Scientist: The target is bacterial peptide deformylase, which removes the formyl group from newly made proteins. The site in question includes loops flanked by helices and strands.

The target sequence is MPKLLNIITHPNEILREKSVVIKKTDILKLEMKKLCEDMTLTMLEKDGVGLAAPQIGKNIRLAVVNTKSGPLHIFNPEIVKFSWTKEWGEEGCLSVPGVFGQVKRSKTIICNYTDKEGAPQSIEVSGLMARVFQHEIDHLDGILFIDKAKKIK

The starting design, a 64-residue minibinder, is MSEEEEEEAFEEVRRRVKEIKRRSGNVSLAQLEKFLREVLKELGLKDKYESAVRFLIRHGLWRF

Predicted structure:
């Protein structure tokens, strides 16, 4: 059965470390499959629309995003195109409880990633989904939304 | 609409979002956005989408 994981909160230094790339052979291991299931449960139970591995204490380049087709695990994600059009939007973070702010993000992005089967994938997302992707990928680089936010409350 | 009436309506939005999450389990972001727009339209708040999203984020229903 999937386990509910503990969320690491700011100012824990784990959140500031740059996450390491995951080898394809490690993606395919049973322990990684269990981690993906645990992260999905944790995201959903905590009312998250995304969750990055540093937030549960693992500095690896993995995140889960609750997409149109349900939870999507993105390994080694890389944004390869940012739209010129940007928009402000409210953000909050499971790892920065009680803090909210307006963050400027690209309206549309193209993100390359490796899926759970080890296959290369590319996805174009806009709006709130693009915001979620940018937010979660920032976590993998040790960047919290409060670094970019204005009108913090 | 007064600020109090708007906040009361957003609490109704919050309650309905919580309920659909409880009943459905794995609700995608796209489904939540669609549901939110339908609820806002029903409550006469279709112009308040961004405010409603902000309210839900602040009340822990859309965490990044």

Colleague: Every structure and every effect on binding here is a model's prediction, not a measurement. Each step is compared with the baseline, the best design so far.

Scientist: What does Leu61→Ile do, in the binder's C-terminal loop?

Colleague: It makes no real difference in silico. The side chain stays hydrophobic and only its branch moves. Neither version is placed reliably on the target, so there are no contacts to compare.

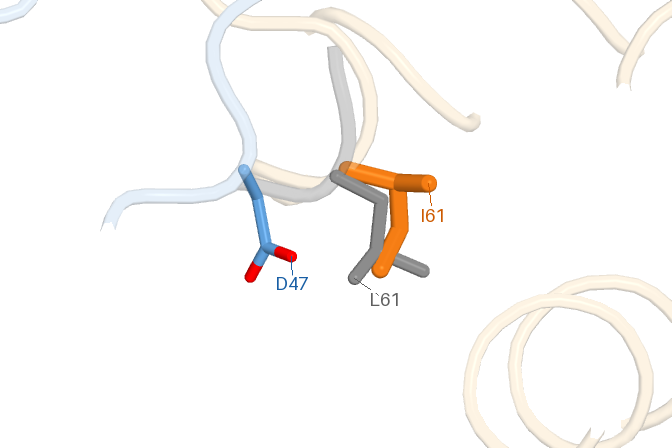
Leu61→Ile near target Asp47, with the old side chain gray, the new one orange and the target blue. In every panel, a dashed line is a polar contact in that particular model; the discussion ignores those that don't recur across predictions.

Scientist: And Ile57→His, in helix 3?

Colleague: That design is less likely to bind, by the model. A polar ring replaces a branched hydrocarbon, but without a dependable pose the cause is unclear.

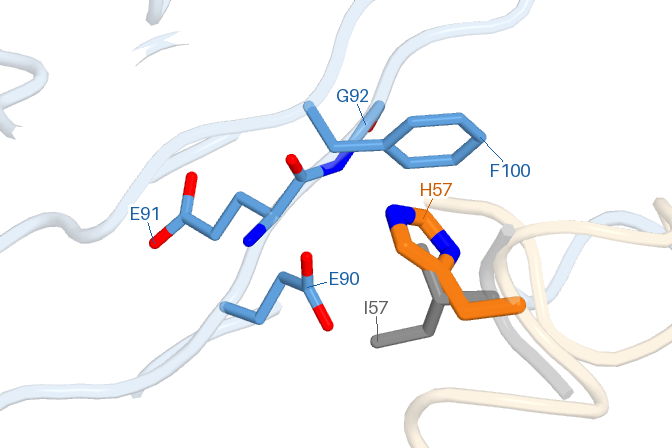
Ile57→His with target Glu90, Glu91 and Phe100.

Scientist: How about Leu29→Ile, in helix 2?

Colleague: It performs about like the baseline in silico. Size and hydrophobicity are conserved, and the binder's placement remains uncertain.

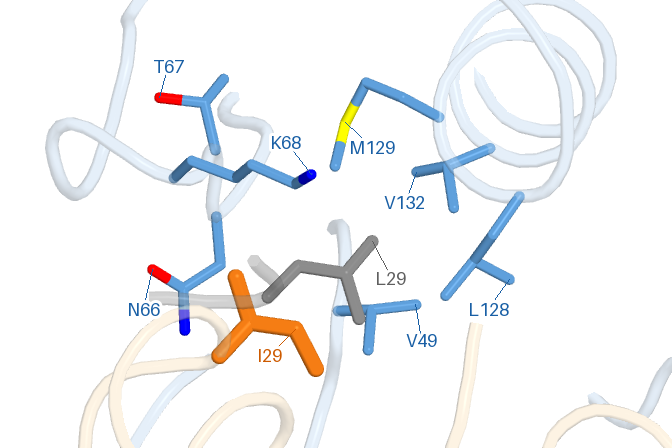
Leu29→Ile with target Asn66, Thr67, Leu128 and Met129.

Scientist: Suppose Ile57→Lys comes together with Phe64→Leu, at the binder's tip?

Colleague: The pair underperforms in silico. One adds a charge and the other removes an aromatic ring, and with no trustworthy contacts I can't assign the loss to either.

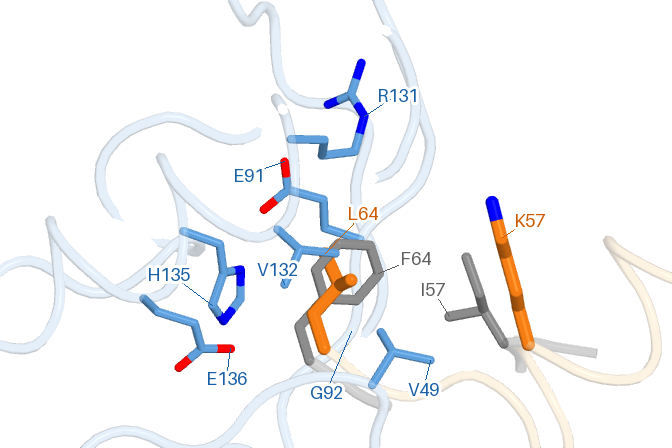
The Ile57→Lys and Phe64→Leu step, with target Val49, Glu91, Val132 and His135.

Scientist: What about Ser28→Trp, in the loop before helix 2?

Colleague: Binding is about as likely as before, by the model. The much larger side chain doesn't settle the binder into a pose.

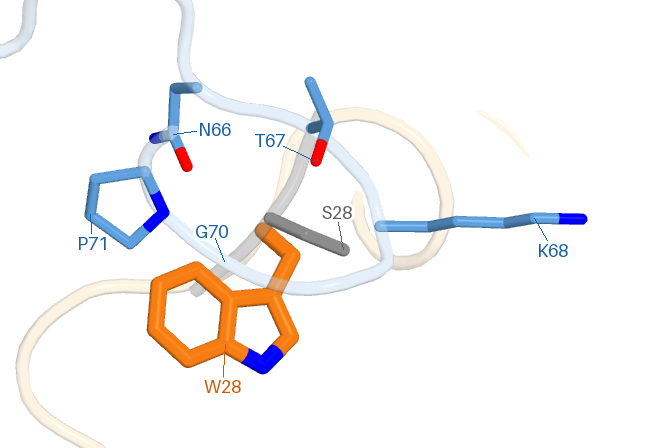
Ser28→Trp with target Asn66, Lys68 and Pro71.

Scientist: And Arg58→Gln, in helix 3?

Colleague: The two versions are level in silico. Removing this positive charge leaves the docking unresolved.

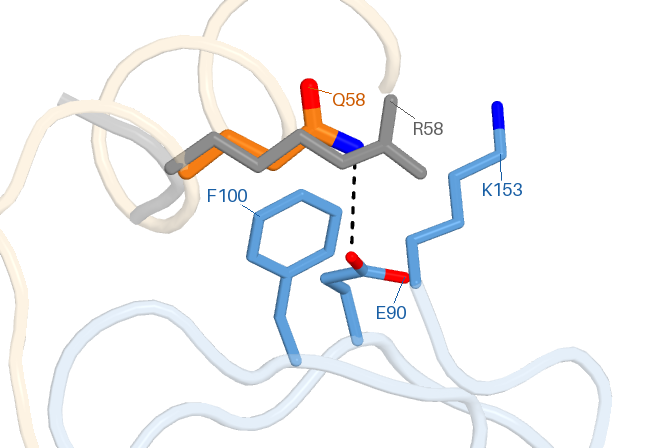
Arg58→Gln with target Glu90, Phe100 and Lys153.

Scientist: What does Glu33→Gln do in helix 2?

Colleague: It leaves binding about equally likely, by the model. An acid becomes a neutral amide, and no clear interface emerges.

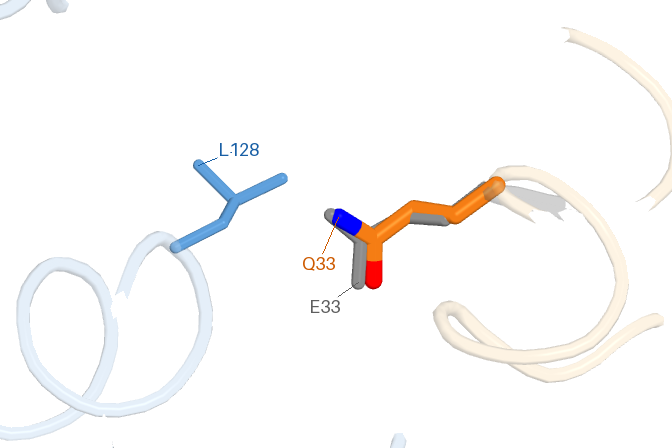
Glu33→Gln near target Leu128.

Scientist: How does Ile57→Ala fare?

Colleague: It underperforms in silico, so the starting design remains the baseline. Histidine and alanine both fall short here, as does the pair containing lysine. That suggests a need for hydrophobic bulk, though these uncertain poses can't confirm it.

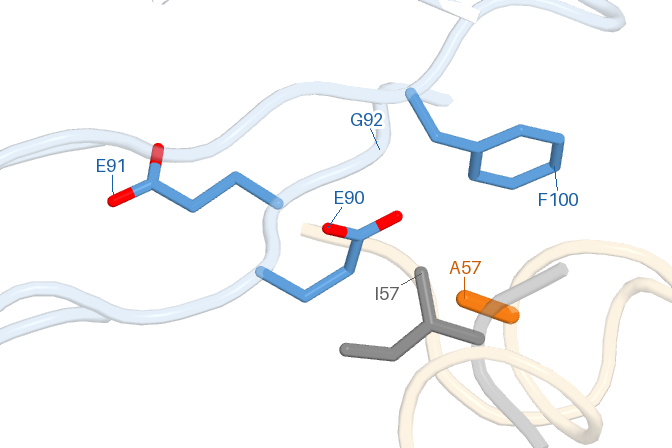
Ile57→Ala with target Glu90, Glu91 and Phe100.

Scientist: What about Ala30→Gly in helix 2, with Arg63→Leu in the terminal loop?

Colleague: This design is far more likely to bind, by the model, and becomes the baseline. There is now a well-defined pose. The binder's Leu63 forms backbone-to-backbone hydrogen bonds with target Asp47 and Val49, and rests against Gly92 and Leu94. The binder's Gly30 only grazes target Thr67 and Lys68.

Leucine plausibly suits that nonpolar patch better than arginine, while glycine may allow a closer approach. Since they change together, neither gets sole credit.

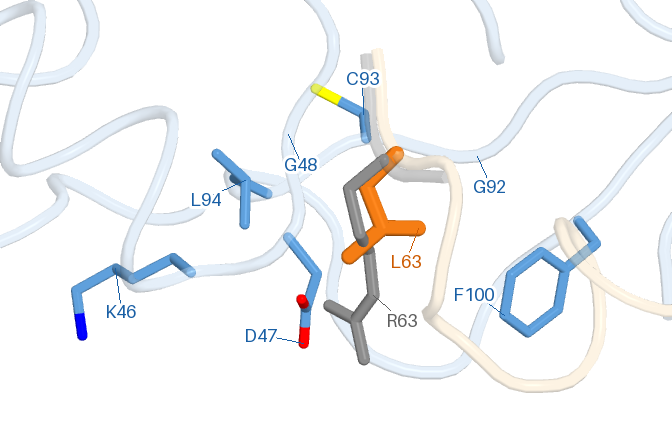
Arg63→Leu with target Asp47, Gly92 and Leu94.

Scientist: And Asn26→Thr, in the loop after helix 1?

Colleague: It roughly ties in silico and isn't kept. Threonine retains asparagine's contact with target Leu44 and adds Pro71, but the binder's Ile57 loses touch with target Phe100. Those changes may offset each other.

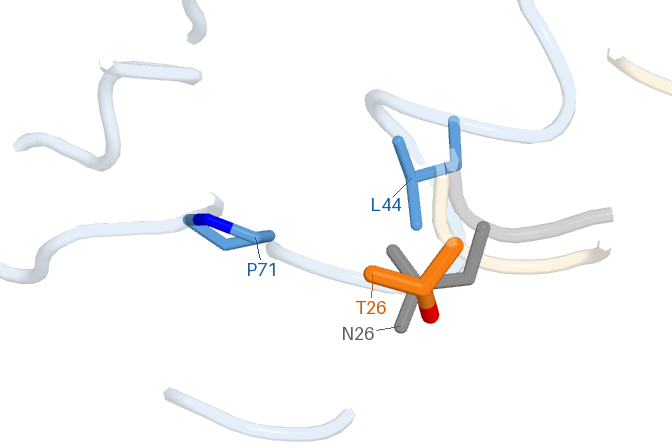
Asn26→Thr with target Leu44 and Pro71.

Scientist: What happens with Phe64→Arg?

Colleague: Binding becomes far less likely, by the model. Phenylalanine nestles among target Val49, Glu91, Gly92, Leu128, Arg131, Val132 and His135, with a backbone hydrogen bond to Gly92. With arginine, the binder has no reliable placement. This partly hydrophobic pocket probably tolerates a buried positive charge poorly.

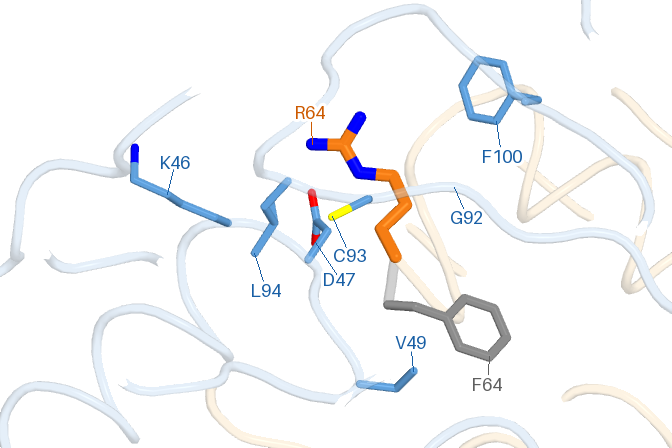
Phe64→Arg laid onto the earlier design's pose, with target Asp47, Val49, Gly92 and Leu94.

Scientist: And Leu61→Pro?

Colleague: It underperforms by a wide margin in silico. Leucine merely brushes target Asp47, yet the defined pose disappears with proline. Lost packing hardly explains that. Proline restricts the backbone and lacks an amide hydrogen, so it may distort the loop that presents the binder's Leu63 and Phe64.

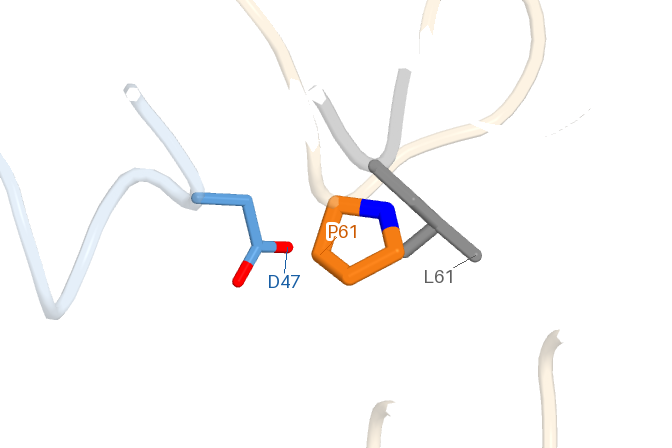
Leu61→Pro near target Asp47.

Scientist: What happens with Phe64→Met?

Colleague: It outperforms the baseline in silico and is carried forward. Methionine gives up packing against target Val49, Gly92 and Leu128, but keeps Glu91, Arg131, Val132 and His135. Its backbone retains the hydrogen bond to Gly92 and adds others to Gln55 and Leu94. Elsewhere, the binder's Leu29 now meets target Asn66, and its Trp62 bonds backbone to backbone with target Asp47.

A flexible, uncharged side chain may fill the pocket while letting the backbone seat better than phenylalanine or arginine does.

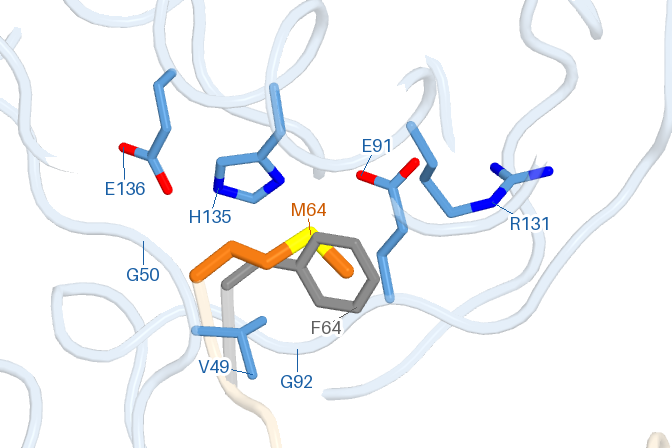
Phe64→Met with target Glu91, Gly92, Arg131 and His135.

Scientist: How about Gly30→Ala together with Leu63→Val?

Colleague: By the model, that pair is much less likely to bind. Alanine presses against target Lys68, which glycine only skimmed. Valine keeps the backbone bonds to target Asp47 and Val49 and the contact with Leu94, but trades Gly92 for Cys93. The binder's Leu29 shifts from target Asn66 to Met129, and its Met64 loses the hydrogen bonds to target Gln55 and Leu94.

The tip seems less well seated. The added methyl, the shorter beta-branched valine or both could be responsible.

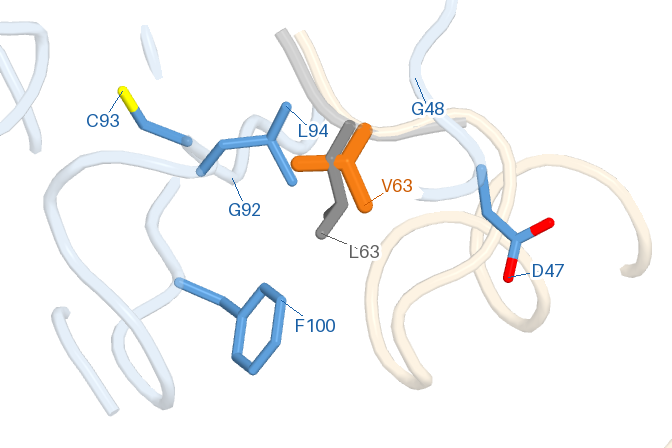
Leu63→Val with target Asp47, Gly92, Cys93 and Leu94.

Scientist: And Ser28→Pro?

Colleague: It comes out about even in silico, so serine stays. Serine's hydrogen bond to the backbone of target Lys68 gives way to proline lying against Ser69 and Gly70, apparently a fair exchange.

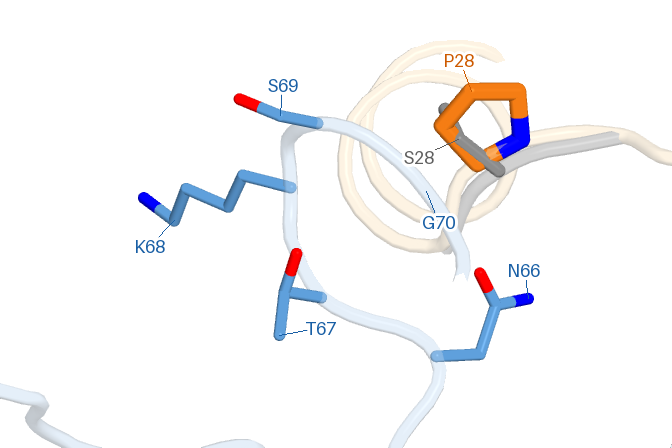
Ser28→Pro with target Lys68, Ser69 and Gly70.

Scientist: What does Trp62→Phe do, in the terminal loop?

Colleague: It makes the design more likely to bind, by the model, and joins the baseline. The backbone bond to target Asp47 and the packing against Val49 persist, while the Leu128 contact goes. The smaller ring may fit more easily, but the contacts alone don't explain the gain.

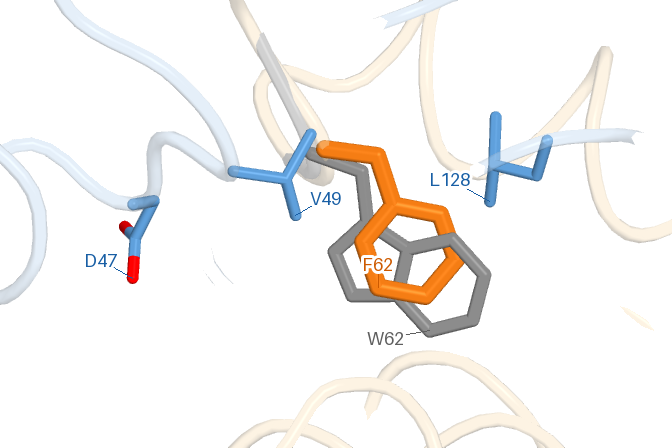
Trp62→Phe with target Asp47, Val49 and Leu128.

Scientist: And Ser51→Glu, in helix 3?

Colleague: There's no appreciable change in silico, and the baseline stands. Neither residue touches the target consistently, which probably explains why the added charge matters little.

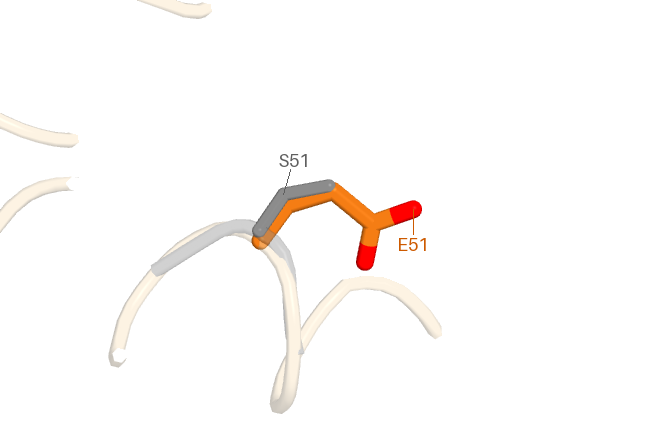
Ser51→Glu, with no target residue close enough to be drawn.

Scientist: Which design comes out best overall?

Colleague: The one carrying Ala30→Gly, Trp62→Phe, Arg63→Leu and Phe64→Met. By the model, it is far more likely to bind than the starting design, and its interface is predicted with confidence.

Its sequence is MSEEEEEEAFEEVRRRVKEIKRRSGNVSLGQLEKFLREVLKELGLKDKYESAVRFLIRHGLFLM

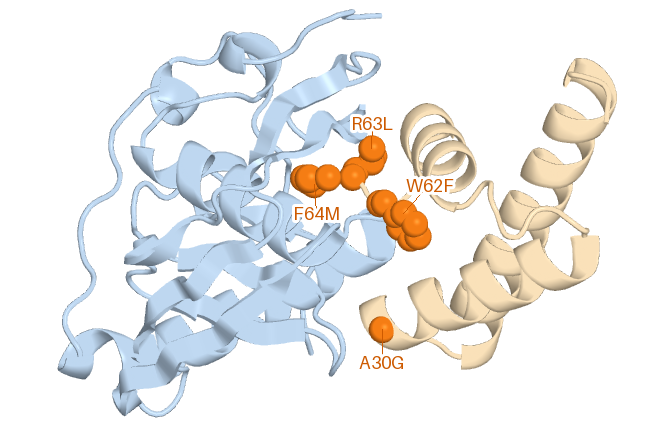
The whole final complex, with the target pale blue, the binder pale orange and the side chains that differ from the start as orange spheres.

Scientist: So what does this target want from a binder?

Colleague: The predictions favor a hydrophobic C-terminal loop whose backbone hydrogen-bonds to target Asp47, Val49, Gln55, Gly92 and Leu94. They prefer flexible methionine at binder position 64 and phenylalanine over tryptophan at 62. Leucine at 63 and glycine at 30 are favored too, though only as a pair.

Around that anchor, binder residues 26 to 29 lie along target Leu44 and the stretch from Asn66 to Pro71, with the binder's Leu29 also reaching target Leu128 and Met129. The binder's Ile57 sits against target Glu90, Glu91 and Phe100, consistent with a preference for hydrophobic bulk there. Its Lys21 and Arg58 form salt bridges with target Asp47 and Glu90 respectively, although no step shows that they are needed.

Binder positions 26, 28 and 51 tolerate the substitutions tried. The predictions argue against arginine at 64, proline at 61, histidine or alanine at 57, and alanine at 30 combined with arginine or valine at 63.